# Reading an antibody interface on a glutaredoxin

The target is a glutaredoxin from Salisediminibacterium, a member of a family of small thiol redox proteins. The site spans several neighboring loops, adjoining helices and the edge of a strand.

Target sequence: MISEPITVYISKGCPYCEKVIAHLEEHDATFQVKNVSEDDDAFKEWKSINPMGTPLTVKGDRQVLGFSAEKLDALI

The starting antibody Fv, VH and VL: VH: EVQLQESGAELVRPGTSVKMSCKAAGYSFTDYDIGWVKQRPGHGLEWIGDIDPYFRKTNYNEKFKGKATLTADTSSSTAYMQLSSLTSEDSALYYCARALSPSGSQLDYWGQGTLVTVSA VL: DIVMTQSPASLSASVGETVTITCRASENIYFQLTWYQQKQGKSPQLLVYNGEFLLEGVPSRFSGSGSGTQFSLKINSLQPEDFGSYYCQHSLGTPLTFGTGTKLEIK

Modelled complex:
């Protein structure tokens, strides 16, 4: 298998969501974005992973809550 | 254990300024925002603003712009709020509180509050 | 600003009763509501975040529900330590306004 996909769960009014997306784009990462405020299926996925907050960046069993350049770089 | 220790009560004159502190312990200070909340007797809770201590980015309730100034000192793990041009409307209990998560604005650990009394 | 209105403003109840308090937002805040409890003379304590999730250590007799503009906090089988004031707060954007509050008193 090619590497596991990166998913960024975001919400409406999210303080760091654009910053995570910009960071991943700057590093040419491949990822998808799911909005948990507006998409019921995204909400259910996020709830089962970590409903403490957004942005939540997930790759396989690894997750990064909020913004950390160091932790995000470790996923790429 | 997460702790937020606020500075002691202040009795001050109208027109002066006061600066209160909020010392954090038991967690990585730069990983979580610090919010500030005003509570007057017989009133509810009023959000003043918050600070990201890593980037030192602040968000203010428009009502408190020009009144409150939020800063942080990462070397001492201490957040500060300064209130300027004090009036009797500023007499209140002021809380600092930590965000629930590094992404959040929900407040899970609160200081004990700093009581400010503005008296002529 | 998003206005958060709680009802009732005050409520008297006996130990063992079940009570429900509500919070209404002036516009859609999705799931993004937090409930706090403040006992007399103490700092607020977070109970429920993001509408329905209990902070670790909060008794299961508390439950949050709702979405959009209408939210509820239900307290089953009231205990003596549950009396105090309850506040909701949205997290949709600045200012992060609190609700008007509900004071829960012992009958």
């Amino acid at each position: 298998m090619i590497s596991e996909p990166i998913t960024v769960y975001i919400s409406k009014g999210c303080p760091y969501c654009e910053k995570v997306i910009a960071h991943l784009e700057e590093h040419d990462a491949t990822f998808q974005v799911k909005n948990v405020s507006e998409d019921d299926d995204a909400f259910k996925e996020w709830k089962s992973i970590n409903p403490m907050g957004t942005p939540l960046t997930v790759k396989g069993d690894r997750q990064v809550l909020g913004f950390s350049a160091e932790k995000l770089d470790a996923l790429i | 254990e997460v702790q937020l220790q606020e500075s002691g009560a202040e009795l001050v004159r109208p027109g002066t300024s006061v600066k209160m502190s909020c010392k954090a312990a038991g967690y990585s200070f730069t990983d979580y925002d610090i919010g500030w909340v005003k509570q007057r007797p017989g009133h509810g809770l009023e959000w003043i603003g918050d600070i990201d201590p890593y980037f030192r980015k602040t968000n203010y309730n428009e009502k408190f712009k020009g009144k409150a100034t939020l800063t942080a000192d990462t070397s001492s793990s201490t957040a500060y709020m300064q209130l300027s041009s004090l009036t009797s409307e500023d007499s209140a209990l002021y809380y600092c509180a930590r965000a629930l998560s590094p992404s959040g604005s929900q407040l899970d650990y609160w200081g004990q509050g700093t009581l400010v009394t503005v008296s002529a | 600003d998003i206005v958060m209105t709680q009802s009732p403003a005050s409520l008297s109840a006996s130990v063992g009763e079940t009570v429900t308090i509500t919070c209404r937002a002036s516009e859609n805040i999705y799931f993004q509501l937090t409930w706090y409890q403040q006992k007399q003379g103490k700092s607020p304590q977070l109970l429920v975040y993001n509408g329905e999730f209990l902070l670790e250590g909060v008794p299961s007799r508390f439950s949050g529900s709702g979405s959009g503009t209408q939210f509820s906090l239900k307290i089953n089988s009231l205990q003596p330590e549950d009396f105090g004031s309850y506040y909701c707060q949205h997290s949709l954007g600045t200012p992060l306004t609190f609700g008007t509050g509900t004071k829960l008193e012992i009958k």

Numbering runs sequentially along each chain. Binder residues carry VH or VL, and all others belong to the target. Every structure and binding change here is predicted computationally, and none is confirmed by measurement. Each variant is built on and compared with the reference, the best design so far.

## CDR-L1 and the Lys12 loop

Q: VL Gln32 hydrogen-bonds to Ser37 and the Lys12 backbone. I need a binder at least as good as the reference. Does VL Gln32→Lys clear that bar?

A: Yes, it is predicted to surpass it by far, and becomes the reference. The lysine keeps the backbone bond and trades Ser37 for Ser11, while VH Ser103 picks up Leu65. A longer, flexible hydrogen-bond donor probably fits this loop's oxygens better.

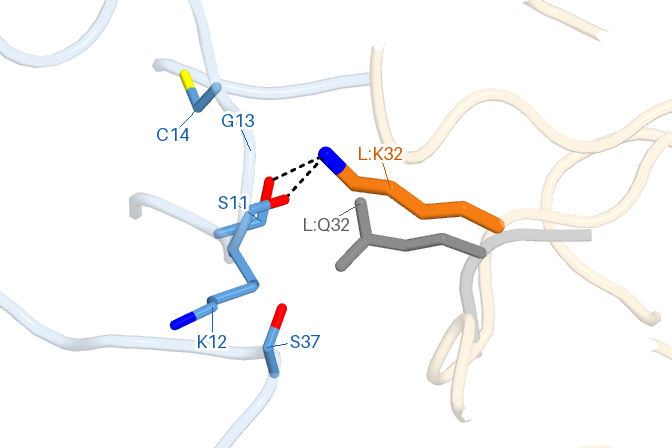
VL Gln32→Lys beside Ser11, Lys12 and Ser37, with the old side chain gray, the new one orange and target residues blue. These views use one predicted model apiece and draw its polar contacts as dashes; a bond that most other predictions lack is treated as absent in the text.

## CDR-H3 and the surrounding loops

Q: VH Asp33 hydrogen-bonds to Tyr16, and VH Ser103 bonds to the Thr54 backbone while touching Leu65. VL Tyr30 lies against Lys12 and Ser37, VL Leu92 against Lys12. What is the impact of VH Asp33→Phe + VH Ser103→Gly + VL Tyr30→Asp + VL Leu92→Val?

A: Predicted binding strength decreases. The phenylalanine covers Pro15 and Tyr16, the glycine gives up the Thr54 bond, and the aspartate bonds to Ser37, which VL Phe31 stops touching. The valine still meets Lys12. These mixed changes single out no cause.

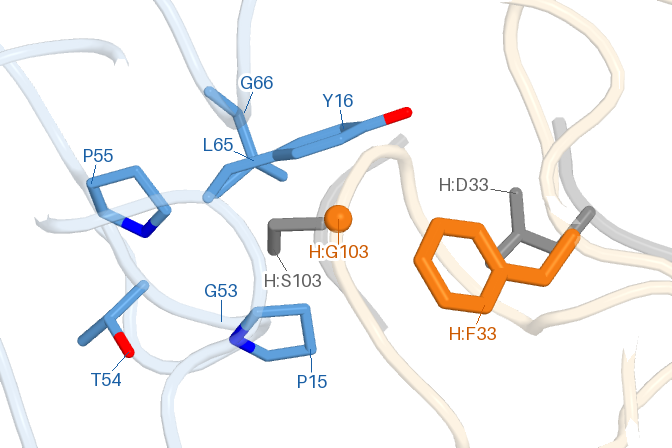
VH Ser103→Gly and VH Asp33→Phe with Pro15, Tyr16, Thr54 and Leu65.

Q: VH Gln106 grazes Met52, and VL Glu52 forms a salt bridge with Lys47. Is changing them along with the Thr54 and Ser37 contacts, in VH Ser103→Ile + VH Gln106→Glu + VL Tyr30→Ser + VL Glu52→Trp, bad news?

A: Yes, very bad news for predicted binding, and no reliable pose emerges. Tryptophan cannot keep the salt bridge, and isoleucine may crowd Thr54, but both explanations are untested.

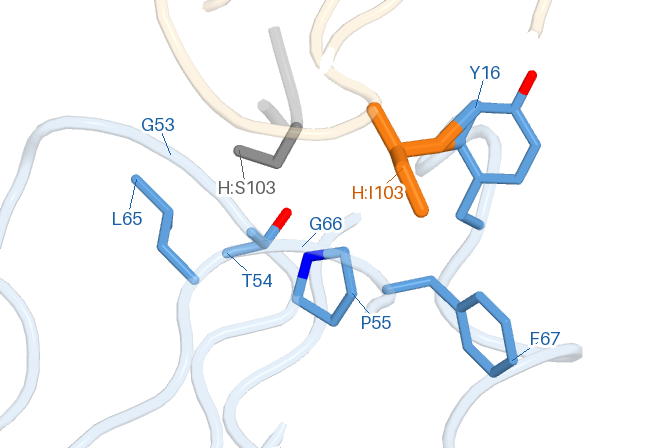
VH Ser103→Ile near Thr54, Leu65 and Gly66.

Q: VH Ser101 and VL Tyr49 rest on Met52, VH Pro102 on Leu65, and VH Ser103 on Thr54 and Leu65. What happens with VH Ser101→Gly + VH Pro102→Lys + VH Ser103→Ala + VL Tyr49→Glu?

A: Modelled binding gets much weaker. The glycine leaves Met52 and the lysine turns to Tyr16 and Phe67, although the alanine bonds to Thr54 backbone to backbone and the glutamate still meets Met52. Losing proline and adding glycine may loosen CDR-H3.

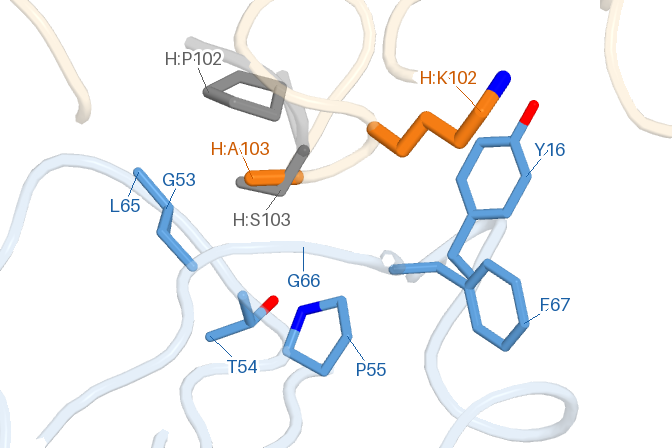
VH Ser103→Ala and VH Pro102→Lys with Tyr16, Thr54, Leu65 and Phe67.

Q: VL Phe31 nestles among Ser11, Val36, Ser37, Phe43 and Trp46, VL Asn50 bonds to the Pro51 backbone, and VH Pro102 touches Leu65. Is VH Pro102→Val + VL Phe31→Val + VL Asn50→Glu likely to improve, impair or maintain binding?

A: It is predicted to impair it severely, leaving the pose uncertain. Valine probably cannot fill the ring's space, and glutamate is a poor partner for a backbone carbonyl.

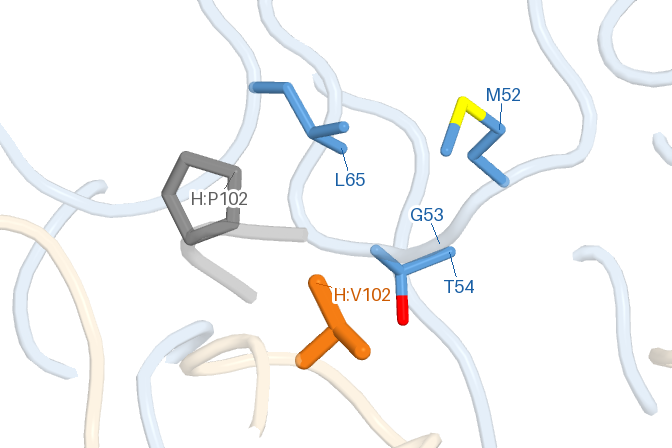
VH Pro102→Val near Met52 and Leu65, with the variant laid onto the earlier design's pose.

Q: VH Ser103 sits against Leu65 and bonds to the Thr54 backbone. Does VH Ser103→Trp alone improve binding?

A: No, it makes predicted binding far worse. The tryptophan reaches Tyr16, Gly66 and Phe67 and bonds to the Phe67 backbone, but abandons Thr54 and Leu65. This lone substitution suggests that the spot has little room for bulk, whatever new contacts it brings.

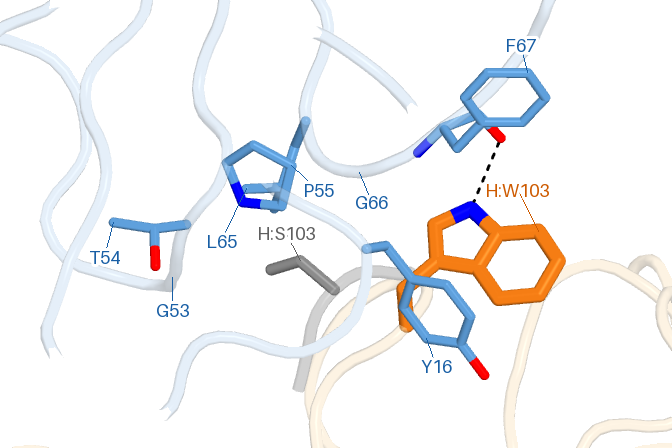
VH Ser103→Trp among Tyr16, Thr54, Gly66 and Phe67.

## CDR-H2, CDR-L2 and the loop between them

Q: VH Asp52 hydrogen-bonds to Tyr16, VL Phe53 covers Phe43, Lys47 and Pro51, and VL Leu92 touches Lys12. Does VH Asp52→Leu + VL Phe53→Val + VL Leu92→Met at least match the reference?

A: No, it falls far short in the prediction. The leucine touches Tyr16 without bonding, the valine reaches only Pro51, and the methionine stays on Lys12. The lost hydrogen bond and lost aromatic coverage are both plausible costs.

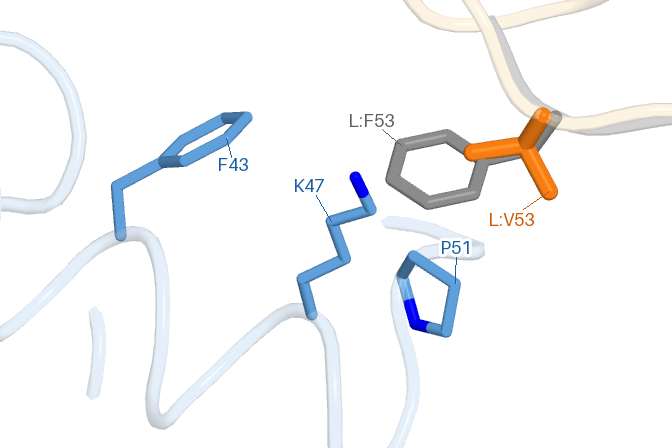
VL Phe53→Val beside Phe43, Lys47 and Pro51.

Q: VH Ser101 touches Met52, VL Tyr30 spans Lys12 and Ser37, and VL Asn50 bonds to Pro51. How does VH Ser101→Asp + VL Tyr30→Phe + VL Asn50→Thr affect binding strength?

A: Predicted strength decreases sharply. The phenylalanine preserves the old contacts, and the threonine keeps the Pro51 bond while adding Trp46. The aspartate, however, only brushes Met52, and VH Ser103 slips off Leu65. A charge may sit badly on this largely nonpolar patch.

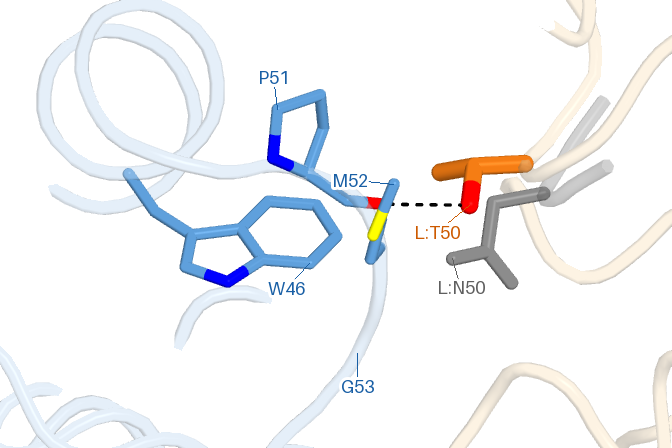
VL Asn50→Thr beside Trp46, Pro51 and Met52.

Q: VH Phe55 lies on Lys19 and Phe67, VH Ser101 on Met52, and VH Ser103 on Thr54 and Leu65. Is VH Phe55→Leu + VH Ser101→Asn + VH Ser103→Pro bad news?

A: Yes, the predicted loss is large. All the new side chains make only glancing contact. Leucine lacks the ring that reached Phe67, and proline may reshape CDR-H3, whose VH Pro102 now meets Tyr16.

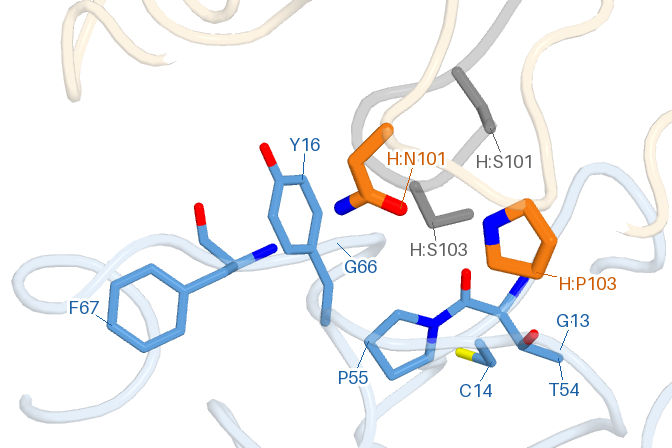
VH Ser103→Pro and VH Ser101→Asn near Tyr16, Thr54 and Phe67, with the old binder laid onto the new pose.

Q: VH Tyr54, VH Asp108 and VL Ser91 have no stable target contact, whereas VH Ser103 holds Thr54 and Leu65. What happens with VH Tyr54→Gln + VH Ser103→Gly + VH Asp108→Ala + VL Ser91→Thr?

A: Predicted binding improves, and this becomes the reference. The glutamine grazes Phe67, the glycine skims Thr54 and its neighbors, and the alanine and threonine remain out of contact. VH Ser101 gains a bond to the Met52 backbone. Glycine may let the loop settle differently, but no substitution can be credited alone.

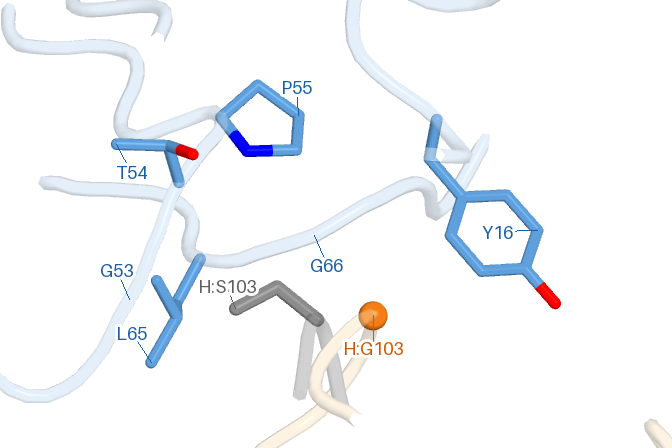
VH Ser103→Gly near Tyr16, Thr54 and Gly66.

## The Ser37 to Met52 face and its neighbors

Q: VH Ser101 now bonds to Met52 and touches Leu65. VL Tyr30 meets Lys12 and Ser37, VL Asn50 bonds to Pro51, and VL Glu52 pairs with Lys47. What is the likely effect of VH Ser101→Thr + VL Tyr30→Leu + VL Asn50→His + VL Glu52→Asp?

A: Binding is predicted to be badly impaired, with no trustworthy pose. Even conservative swaps alter geometry: aspartate shortens the reach toward Lys47, and threonine adds a branch beside Met52. Which change matters is unclear.

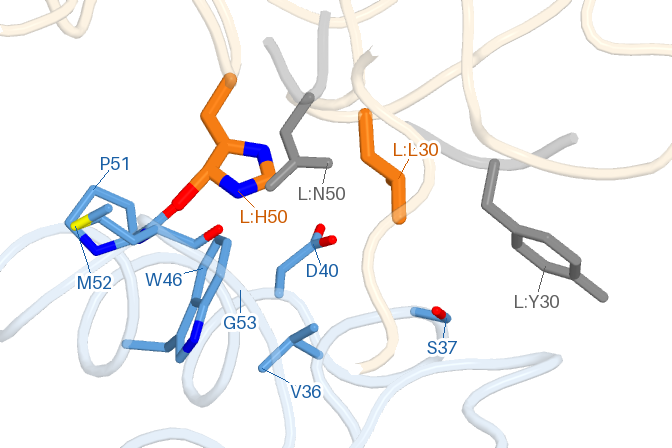
VL Asn50→His and VL Tyr30→Leu with Ser37, Trp46 and Pro51.

Q: VH Ser105 has no lasting target contact, VL Tyr30 leans on Lys12 and Ser37, and VL Lys32 bonds to Ser11 and Lys12. Does VH Ser105→Phe + VL Tyr30→Phe + VL Lys32→Tyr improve binding?

A: No, predicted binding is far worse and the placement is uncertain. A rigid tyrosine probably cannot reproduce the lysine's bonds, though the added bulk in CDR-H3 could also contribute.

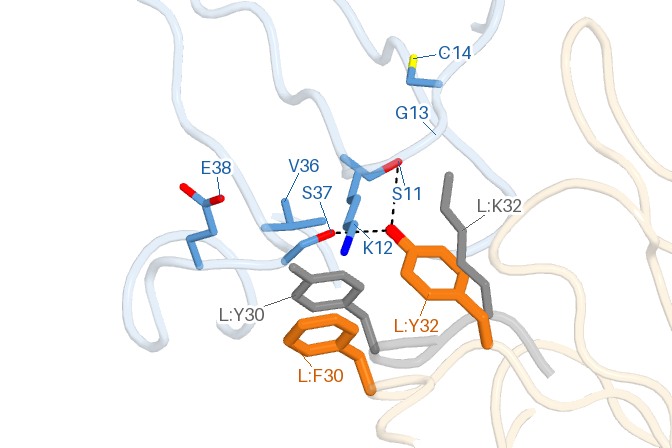
VL Lys32→Tyr and VL Tyr30→Phe near Ser11, Lys12 and Ser37.

Q: VH Gly103 skims Thr54, VL Phe31 fills the space by Val36, Phe43 and Trp46, and VL Asn50 bonds to Pro51. Does VH Gly103→Leu + VL Phe31→His + VL Asn50→Arg hold up against the reference?

A: No, it is predicted to fall far short, without a dependable pose. Leucine restores bulk where tryptophan fared poorly, histidine brings polarity to a hydrophobic patch, and arginine is much longer than asparagine. Any of these could be responsible.

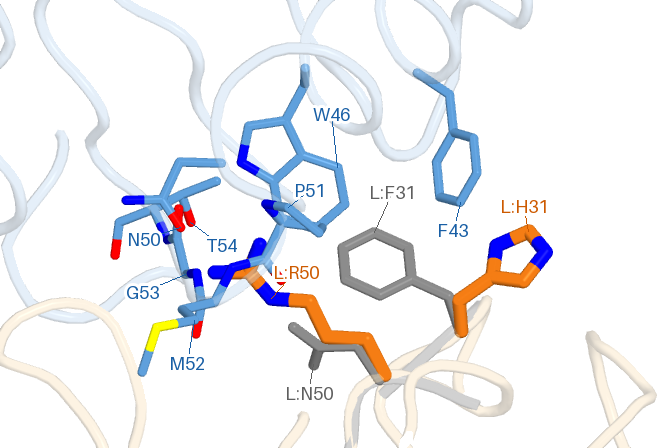
VL Phe31→His and VL Asn50→Arg near Phe43, Trp46 and Pro51, with the variant laid onto the earlier design's pose.

Q: VH Asp52 bonds to Tyr16, VH Gly103 lightly touches that same residue, and VL Tyr30 rests on Lys12 and Ser37. What is the impact of VH Asp52→Ile + VH Gly103→Ile + VL Tyr30→Glu?

A: Computed binding strength drops steeply, and no clear pose is found. Isoleucine cannot replace the aspartate's hydrogen bond, and it may crowd the space left by glycine.

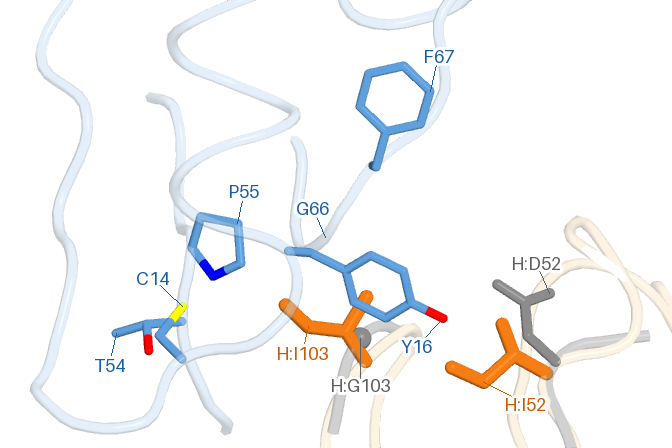
VH Gly103→Ile and VH Asp52→Ile near Tyr16, Thr54 and Phe67.

Q: VH Gln106 brushes Met52, VL Tyr49 presses against it, and VL Tyr30 covers Lys12 and Ser37. Is VH Gln106→Arg + VL Tyr30→Asp + VL Tyr49→Arg bad news?

A: Yes, predicted binding suffers greatly and the pose is unresolved. Arginines may be poor company for nonpolar Met52, and the aspartate sits near Glu38, where like charges could repel.

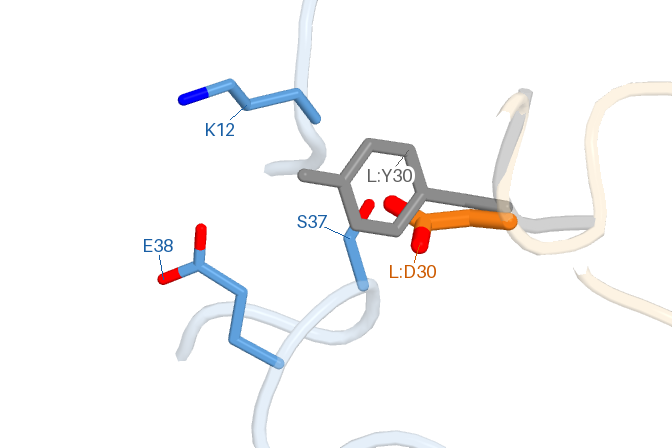
VL Tyr30→Asp near Lys12, Ser37 and Glu38, with the variant laid onto the earlier design's pose.

## Around Tyr16 and Ser37

Q: VH Asp33 bonds to Tyr16, VH Gln106 grazes Met52, and VL Leu96 makes no consistent contact. What happens with VH Asp33→Phe + VH Gln106→Ser + VL Leu96→His?

A: Predicted binding improves, making this the reference. The phenylalanine lies on Pro15 and Tyr16, while the serine and histidine make no stable contact. VH Gln54 now bonds to Tyr16 and VH Phe55 closes against it, though VH Ser101 leaves Leu65. Better enclosure of Tyr16 is a plausible reason. Still, VH Phe33 is never tested alone and also appears in an earlier, weaker variant, so its companions seem to matter.

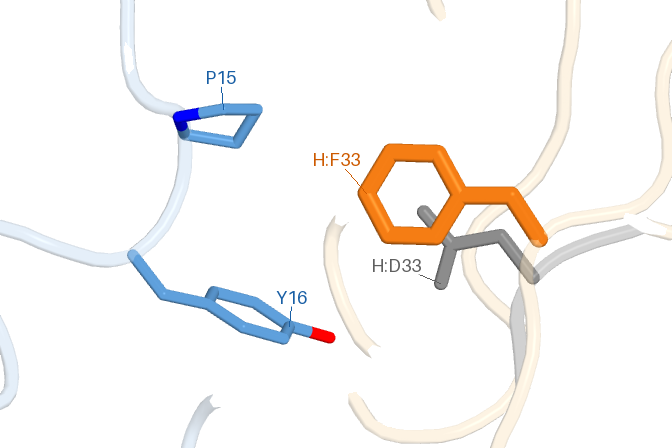
VH Asp33→Phe beside Pro15 and Tyr16.

Q: VL Tyr30 rests against Lys12 and Ser37. Is VL Tyr30→Trp likely to improve, impair or maintain binding?

A: It roughly maintains predicted binding, so the reference stays. Tryptophan keeps both contacts and adds a bond to the Ser37 backbone. This spot apparently accommodates a larger ring without rewarding the extra bond.

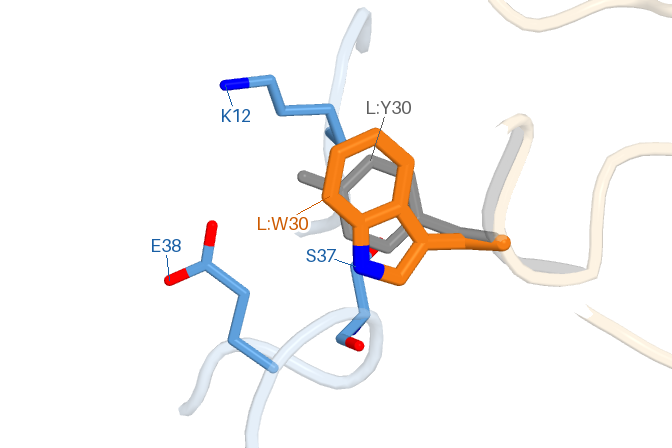
VL Tyr30→Trp beside Lys12, Ser37 and Glu38.

## What this glutaredoxin wants from a binder

The best design carries VH Asp33→Phe + VH Tyr54→Gln + VH Ser103→Gly + VH Gln106→Ser + VH Asp108→Ala + VL Gln32→Lys + VL Ser91→Thr + VL Leu96→His. It is predicted to bind far better than the start, with a confidently modelled interface.

Its sequence: VH: EVQLQESGAELVRPGTSVKMSCKAAGYSFTDYFIGWVKQRPGHGLEWIGDIDPQFRKTNYNEKFKGKATLTADTSSSTAYMQLSSLTSEDSALYYCARALSPGGSSLAYWGQGTLVTVSA VL: DIVMTQSPASLSASVGETVTITCRASENIYFKLTWYQQKQGKSPQLLVYNGEFLLEGVPSRFSGSGSGTQFSLKINSLQPEDFGSYYCQHTLGTPHTFGTGTKLEIK

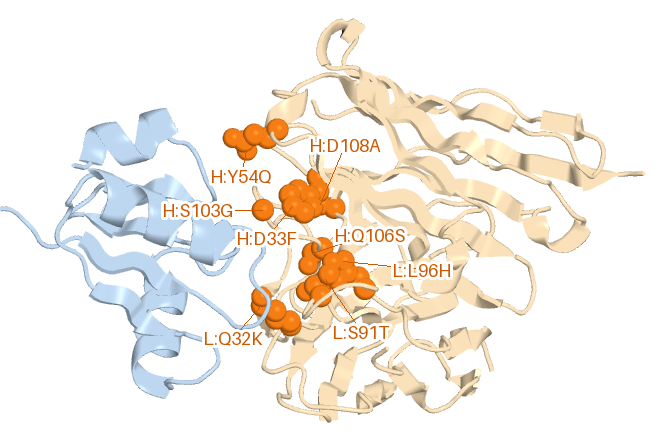
The final complex, with the target pale blue, the binder pale orange and side chains that differ from the start as orange spheres.

The predictions most clearly favor VL Lys32, a flexible donor for Ser11 and the Lys12 backbone. Beside it, tyrosine or tryptophan serves at VL position 30.

Other preferences rest on combined substitutions and are less certain. The favored design keeps aromatic rings at VL Phe31 and VL Phe53 against the Phe43 helix, with VL Asn50 bonding to Pro51 and VL Glu52 reaching Lys47. VH Phe33 and VH Phe55 surround Tyr16, while polar VH Asp52 and VH Gln54 bond to it. VH Leu100, VH Ser101 and VL Tyr49 hold Met52, and VH Pro102 meets Leu65, followed by a small residue at VH position 103.

The predictions argue against bulk at VH position 103 and, more tentatively, against new charges around Met52, shrinking the aromatic contacts, or making VH Asp52 hydrophobic.